Our starting design is an antibody Fv modelled against a FeoA family protein from Methanobrevibacter, and it makes nearly all its contacts through the heavy chain.

The target sequence: MKRTLTDAKPGETVKLVKFHDTGNVDLRRHLLGMGFVKGAEITIKKVATLGDPIEMSIKGYDVCLRKEEAENIEIK

The starting design: VH: QVQLQQSGPGLVKPSQTLSLTCAISGDSISTGYYFWNWIRQSPSRGLEWLGRILYASSVSNDYALSVKSRITINPDTSKNQFSLQLNSVTPEDTAVYYCARTYYLGPMPFDIWGQGTLVTVSS VL: DIQMTQSPSSLSASVGDRVTITCRASQTINIILAWYQQKPGKAPKLLIYAASNLQSGVPSRFSGSGSGTDFTLTISSLQPEDFATYYCQQQYNGYTFGQGTKVEIK

The predicted pose of the binder on its target:
């Protein structure tokens, strides 16, 4: 079973392996433009009680994702 | 058309709690695609961000360090509103208070603002 | 915190003048900079985001430029309704505003 961004814990730094294509072209293009590319380092800052939303840092700035978006981002 | 309408008292005594409400029309607080913020403005400190809330499957709050020990922002999804509570106020908390929204997929600006509420902290 | 310094603090200009306001960040904020207009008794209104992108409904005489630490708001031909105070604001890390620039019409 592959590890996704939803499996990372607060304070953990992970690397983006793959951004799975869900057919949402605009969202994917937006996230790629924000630096969600293969090899990017992502540090999880906060995860809300039910795992949604998830707040993280990428390239030095803060980003918030919903769980449904984070599920499509494979990490190591 | 999304609009933010503020309400709450304009005069608060020192050591008491400042309480304000921001009502949202034209959108829903519970969609989870916007941060709902409080910002204040005073002649001495200018514009100052206080905190924000995002209501998704669960609630996430972020507060400015300067007020973190005294501030609470709560949603009321049944009324499509969010609130500001600021405890133990002093005259330095006198300001015009604004609510404002930002798109969650950041970093994004404050695109819609409430009308502002002058709150005076005085004996 | 990232500090934002605007200059000038105030200026007076005539209708039709070109007006330039600058904003400097204490560290790089890339292009993650917004400009707001505020008229007396009113909330701030978003003019420009991402340093140079004009918000919908904002007149084309407003433009923004810059990256890194130095940013500029330009009004190409000042109009009577442009009497206001202008604020820059970074959101690269946290949220901080400049102290404002008051533009007065002669």
């Amino acid at each position: 079973m592959k590890r996704t961004l939803t499996d990372a814990k607060p304070g953990e730094t992970v690397k983006l392996v793959k951004f799975h294509d869900t057919g949402n072209v605009d969202l994917r293009r937006h996230l790629l433009g924000m630096g969600f590319v293969k090899g990017a380092e992502i540090t999880i800052k906060k995860v809300a009680t039910l795992g949604d939303p998830i707040e993280m840092s990428i390239k030095g700035y803060d980003v918030c994702l919903r769980k449904e978006e984070a599920e499509n981002i494979e990490i190591k | 058309q999304v609009q933010l309408q503020q309400s709450g008292p304009g005069l608060v005594k020192p050591s008491q709690t400042l309480s304000l409400t921001c009502a949202i029309s034209g959108d829903s607080i519970s969609t989870g695609y916007y941060f709902w913020n409080w910002i204040r403005q005073s002649p001495s400190r200018g514009l100052e961000w206080l905190g924000r809330i995002l209501y998704a499957s669960s609630v996430s709050n972020d507060y400015a360090l300067s007020v973190k020990s005294r501030i609470t922002i709560n949603p009321d999804t049944s009324k499509n509103q969010f609130s500001l509570q600021l405890n133990s106020v002093t005259p330095e908390d006198t300001a015009v208070y604004y609510c404002a929204r930002t798109y969650y997929l950041g970093p994004m600006p404050f695109d819609i603002w409430g009308q502002g509420t002058l709150v005076t902290v005085s004996s | 915190d990232i500090q934002m310094t605007q200059s000038p603090s105030s200026l007076s200009a005539s209708v039709g003048d070109r007006v330039t306001i600058t904003c400097r960040a204490s560290q790089t904020i890339n292009i993650i900079l917004a400009w707001y207009q505020q008229k007396p008794g009113k909330a701030p209104k978003l003019l420009i985001y991402a340093a140079s992108n004009l918000q919908s409904g904002v007149p084309s005489r407003f433009s923004g430029s810059g990256s890194g630490t130095d940013f500029t708001l330009t009004i190409s031909s000042l109009q009577p309704e442009d009497f206001a105070t202008y604020y820059c604001q970074q959101q690269y890390n946290g949220y901080t505003f400049g102290q404002g620039t008051k533009v007065e019409i002669k």

Numbering runs sequentially along each chain, without an antibody scheme. Nothing here has been measured: the structures and all effects on binding come from a model.

CDR-H2 lies along the target's loop from T49 to P53 and reaches strand residues K46 and E55. CDR-H1 meets target R66, while CDR-H3 touches helical H30, L31 and E69. Both CDR-H3 and light-chain Y92 rest against target Y61.

We begin with heavy-chain L54G and S57L, in CDR-H2: a far worse binder, by prediction. L54 originally packs on target P53, while S57 touches target L50 and hydrogen-bonds to D52. The mutant has no reliable pose. Glycine may leave a gap and loosen the loop, but we cannot separate the two substitutions.

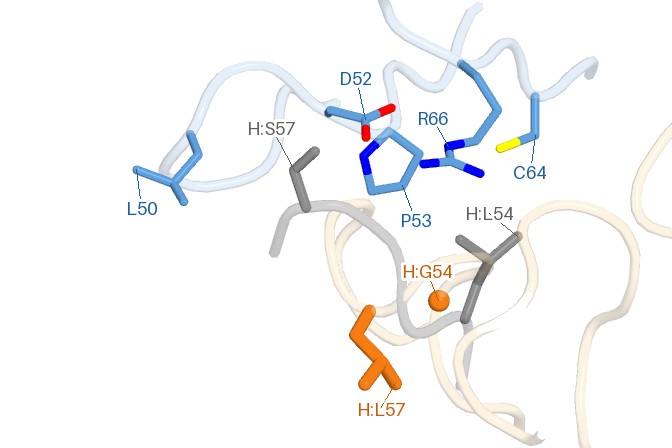
Heavy-chain L54G and S57L laid onto the earlier pose near target L50, D52 and P53, with old side chains gray, new ones orange and target residues blue. These views use one predicted model apiece and draw its polar contacts as dashes; the text goes by what most predictions agree on, which may be fewer bonds.

The heavy-chain A56Y and S58P change is predicted to hurt binding badly. A56 sits against target D52, P53 and R66, and S58 hydrogen-bonds to the backbone of target T49, L50 and D52. No dependable pose emerges. Tyrosine may be too bulky here, and proline lacks both serine's hydroxyl and its backbone NH.

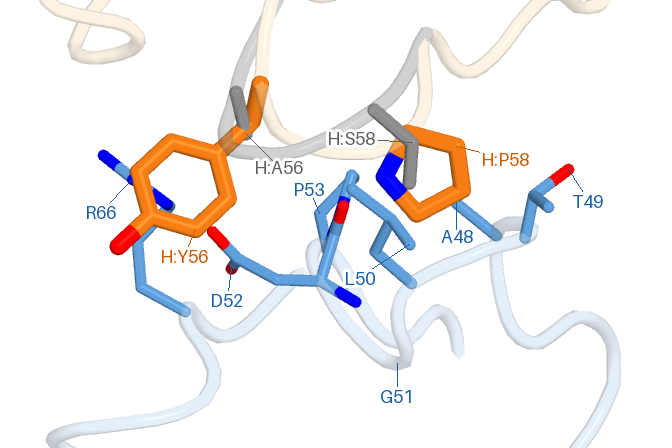
Heavy-chain A56Y and S58P laid onto the earlier pose, beside target T49, L50, D52, P53 and R66.

With heavy-chain S58Y and N61Q, the computed bond with the target is far weaker than in the best design so far, still our starting one. Besides the S58 bonds, a backbone hydrogen bond between N61 and target K46 is at stake. The placement becomes uncertain, perhaps because a ring cannot fit where serine nestles against the target loop.

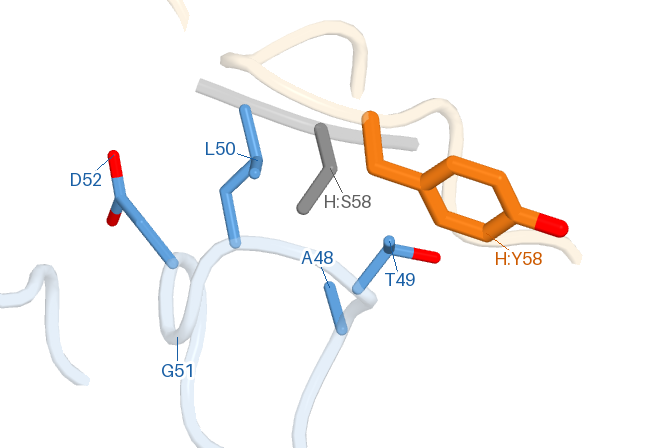
Heavy-chain S58Y beside the target loop from A48 to D52.

The mutant with heavy-chain S57G and V59Y is classed as affinity-reducing in the model. Glycine gives up the hydrogen bonds to target D52 and only grazes L50, while tyrosine, like the valine before it, hardly reaches target A48. Heavy-chain A56 and S58 also lose contacts, suggesting that CDR-H2 sits less snugly.

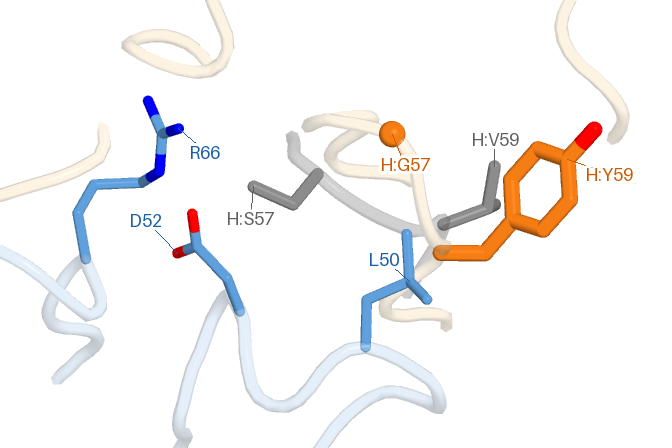
Heavy-chain S57G and V59Y with target L50, D52 and R66.

The complex bearing heavy-chain S58T and light-chain Y92D is likely looser than with the best design so far. Threonine keeps most of serine's contacts but drops the hydrogen bond to target L50. In CDR-L3, aspartate only brushes target Y61, where tyrosine had offered a broad ring for packing. Either loss could matter.

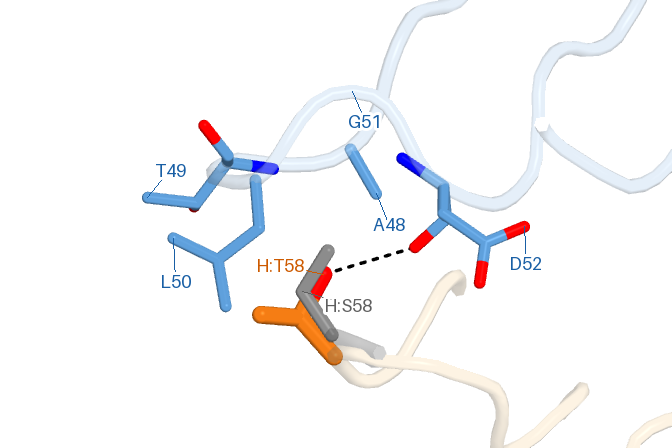
Heavy-chain S58T beside target T49, L50 and D52.

Grafting heavy-chain S60P and N61D onto the best design so far greatly loosens its predicted grip. S60 ordinarily touches target P53 and hydrogen-bonds to E55, next to the bond from N61 to target K46. The model cannot settle on a pose. Proline may distort this stretch of CDR-H2, and aspartate adds charge to an already acidic neighbourhood.

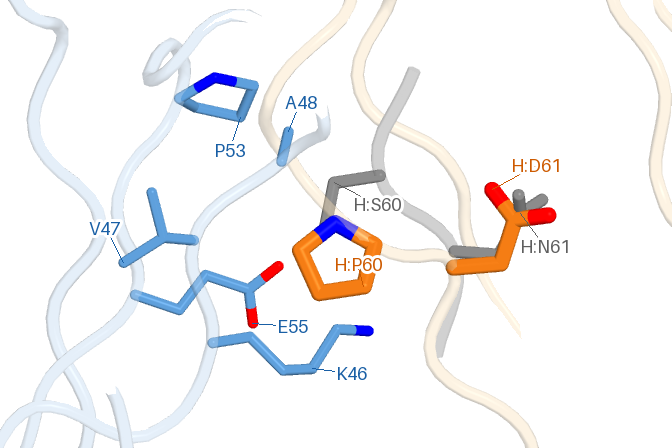
Heavy-chain S60P and N61D laid onto the earlier pose, near target K46, P53 and E55.

Now heavy-chain A56D on its own: a far worse binder in the prediction. Alanine's fit against target D52, P53 and R66 gives way to no trustworthy pose. The nearby arginine might seem to welcome an acid, but the carboxylate is probably cramped and too close to target D52.

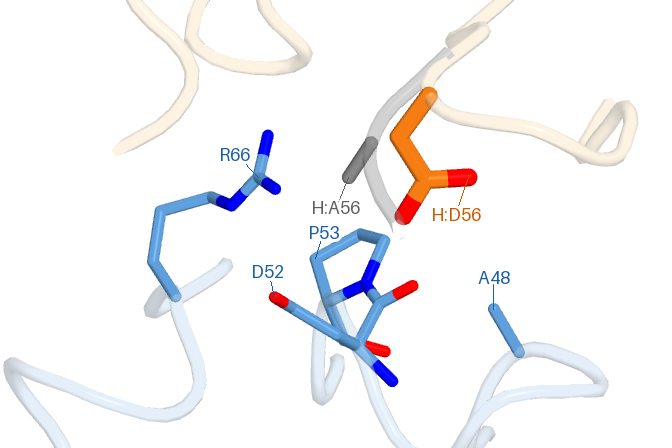
Heavy-chain A56D among target D52, P53 and R66.

The heavy-chain R52K and S57Y change hurts computed binding. Lysine keeps the charge but not arginine's salt bridge to target E55, perhaps for lack of reach. Tyrosine packs on target L50 and D52 without serine's hydrogen bonds. The salt bridge from heavy-chain framework D62 to target K46 also disappears.

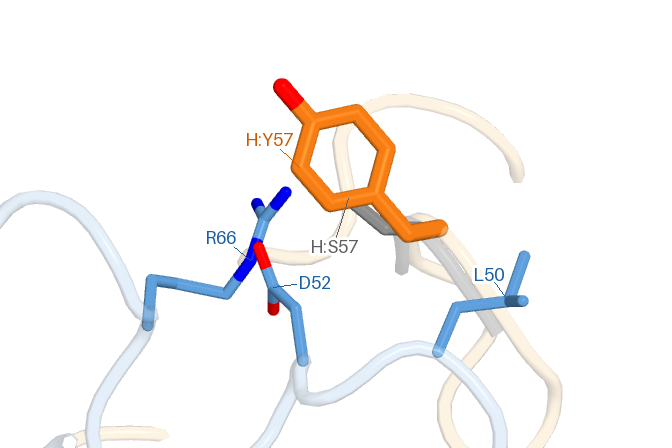
Heavy-chain S57Y with target L50, D52 and R66.

In the mutant with heavy-chain S60E and light-chain Y92W, the modelled bond is weaker than in the best design so far. Glutamate trades the hydrogen bond to target E55 for a salt bridge to K46, and tryptophan covers target G60 as well as Y61. But heavy-chain S58 lets go of target T49, and heavy-chain N61 of target K46, so the gains may cost the loop its fit.

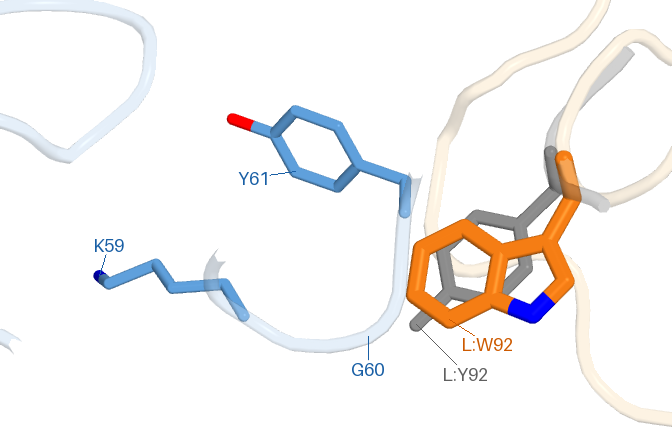
Light-chain Y92W beside target K59, G60 and Y61.

Heavy-chain G32D with S58R falls in the strongly affinity-reducing class, as computed. G32, in CDR-H1, normally makes a backbone hydrogen bond with target R66, and S58 holds the target loop. Both positions now carry larger, charged side chains that may not fit, and no convincing pose is found.

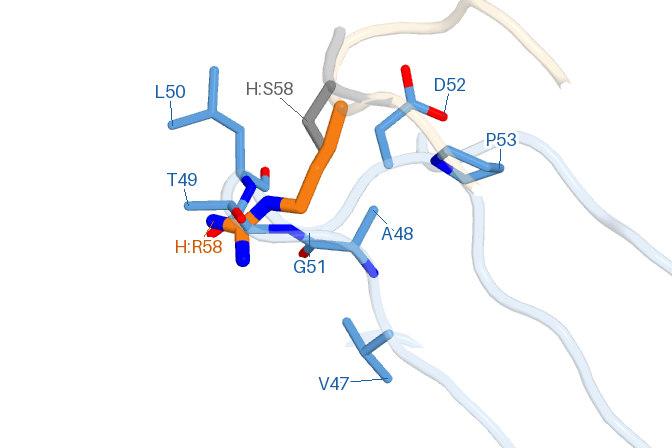
Heavy-chain S58R laid onto the earlier pose, along target V47 to P53.

The complex bearing heavy-chain S60I is likely tighter than with the best design so far. Isoleucine gives up serine's hydrogen bond to target E55 and packs against K46, P53 and E55. Even charged residues have hydrocarbon stems, and covering these seems to outweigh the lost bond and some lost packing at heavy-chain S58. We carry S60I forward.

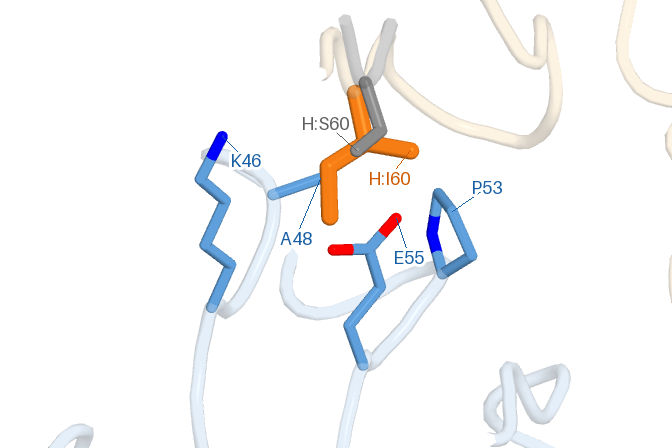
Heavy-chain S60I among target K46, A48, P53 and E55.

Grafting heavy-chain G32N and A56G onto this new best design sharply loosens its modelled grip. These positions had supplied a backbone bond to target R66 and packing around P53, and now the pose is unreliable. Asparagine may disturb a turn that suits glycine, while A56G removes a well-placed methyl group.

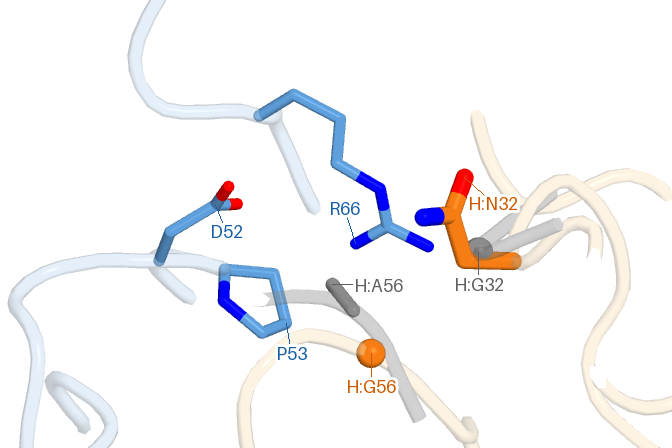
Heavy-chain G32N and A56G near target D52, P53 and R66.

Next, heavy-chain L54Y and Y104S: a better binder, the model predicts. Y54 keeps leucine's packing on target P53, extends it to C64 and hydrogen-bonds to R66. In CDR-H3, S104 gives up tyrosine's contacts with target R66 and E69 but bonds backbone to backbone with C64. The smaller residue may let the loop approach that strand, although heavy-chain S58 loses bonds to the backbone of target T49 and L50. We keep both substitutions, without knowing their separate shares.

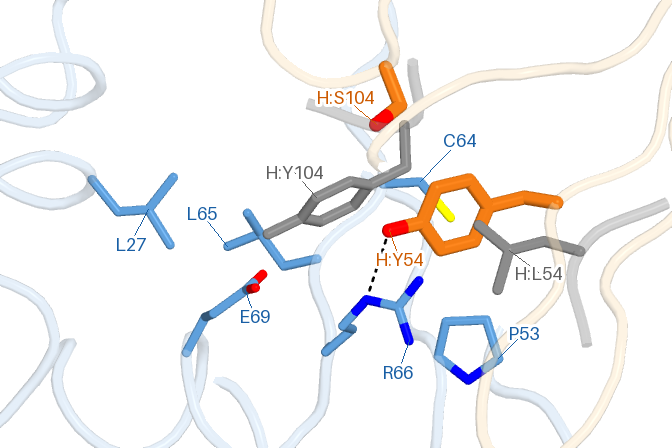
Heavy-chain L54Y and Y104S with target P53, C64, R66 and E69.

The heavy-chain P107V change is predicted to be about neutral for binding. Valine packs on target Y61 just as this CDR-H3 proline does, so a small nonpolar side chain seems sufficient. We stay with proline.

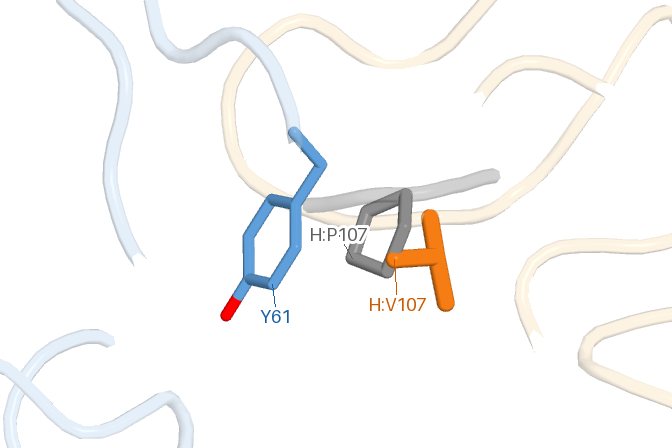
Heavy-chain P107V against target Y61.

With heavy-chain Y54L and Y55I, the expected bond is weaker than in the best design so far. Leucine still packs on target P53 and C64 but cannot hydrogen-bond to R66. Isoleucine loses the backbone bond between Y55 and that arginine, and CDR-H1 rearranges its own contacts there. This is consistent with a role for the Y54 hydroxyl, though it does not isolate it.

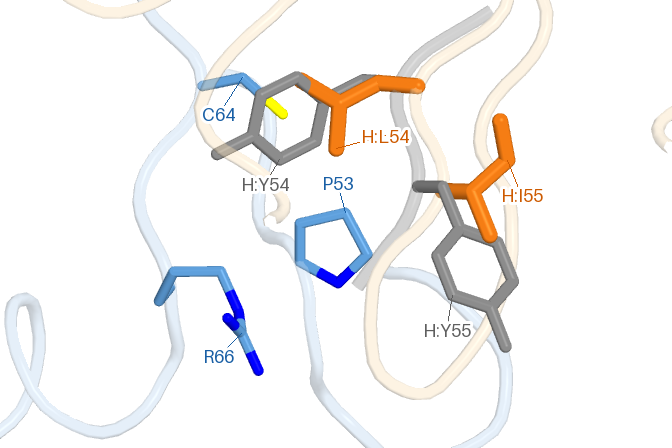
Heavy-chain Y54L and Y55I near target P53, C64 and R66.

For heavy-chain I60M with L105V, the predicted class is roughly affinity-neutral. Methionine still packs on target K46, A48 and P53, exchanging I54 and E55 for V47. In CDR-H3, valine keeps leucine's backbone bond to target H30 and its packing on L31, and also reaches L27. Both sites appear to tolerate a different hydrophobic shape, and neither substitution is kept.

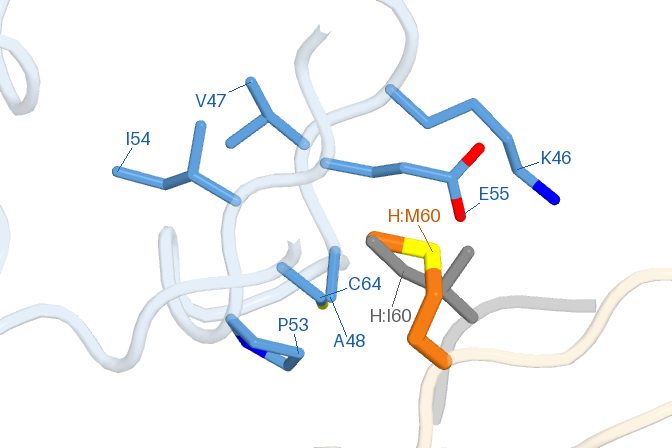
Heavy-chain I60M with target K46, V47, A48, P53, I54 and E55.

The complex bearing heavy-chain G106N and P107G is likely looser than with the best design so far. Asparagine packs on target H30 and M34, where glycine made little contact, but the new G107 scarcely touches target Y61. Losing proline's packing, or changing the flexibility of CDR-H3, may outweigh the gain.

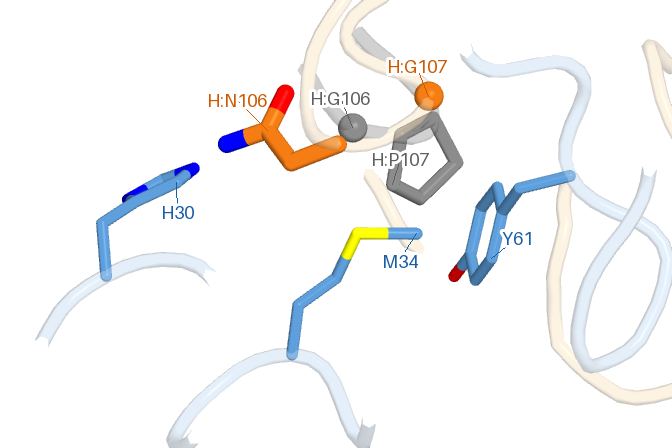
Heavy-chain G106N and P107G with target H30, M34 and Y61.

Grafting heavy-chain Y55K and S57L onto the best design so far improves its predicted grip. Lysine only skims target R66, losing tyrosine's backbone bond. Leucine sheds serine's side-chain bond to target D52 but keeps the backbone one and adds packing on L50, a plausible source of the gain. We keep both. Remember that S57L fared badly alongside L54G, so its company seems to matter.

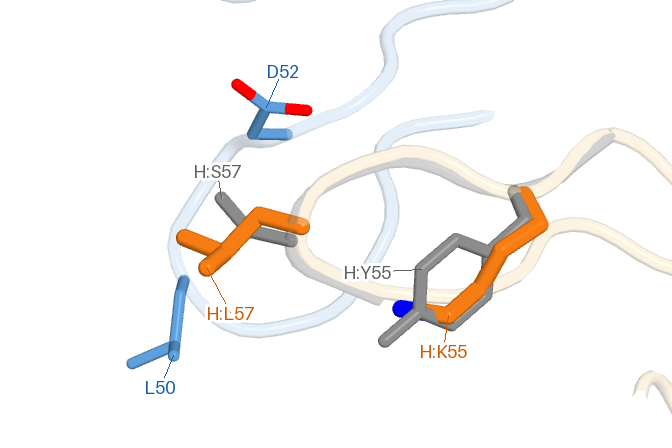
Heavy-chain Y55K and S57L with target L50 and D52.

That gives our best design overall, with heavy-chain L54Y, Y55K, S57L, S60I and Y104S. It has a confidently modelled interface and is predicted to bind far better than the start.

The final sequence: VH: QVQLQQSGPGLVKPSQTLSLTCAISGDSISTGYYFWNWIRQSPSRGLEWLGRIYKALSVINDYALSVKSRITINPDTSKNQFSLQLNSVTPEDTAVYYCARTYSLGPMPFDIWGQGTLVTVSS VL: DIQMTQSPSSLSASVGDRVTITCRASQTINIILAWYQQKPGKAPKLLIYAASNLQSGVPSRFSGSGSGTDFTLTISSLQPEDFATYYCQQQYNGYTFGQGTKVEIK

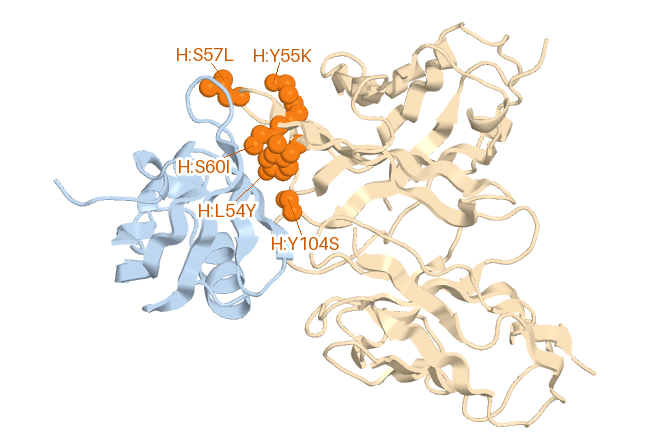
The final complex, with the target pale blue, the binder pale orange and side chains that differ from the start as orange spheres.

So what does this target want? The predictions favor a close-fitting CDR-H2, with a hydrophobic side chain at heavy-chain 60 over target K46 and P53, and small residues at heavy-chain A56 and S58 against the target loop. With the evidence coming from paired substitutions, they also favor heavy-chain L57 on target L50, heavy-chain Y54 reaching target C64 and R66, and heavy-chain S104 pairing with the backbone of target C64.

Around that core, the favored design keeps heavy-chain G32 by target R66, heavy-chain R52 bridging target E55 and D62, and heavy-chain N61 and D62 at target K46. Leucine or valine suits heavy-chain 105 against the target helix, and proline or valine suits heavy-chain 107 against target Y61.

The clearest thing to avoid is aspartate at heavy-chain 56. The predictions also argue, through pairs, against bulk at heavy-chain 32, 56 or 58, proline at 58 or 60, and glycine in place of side chains that pack on the target.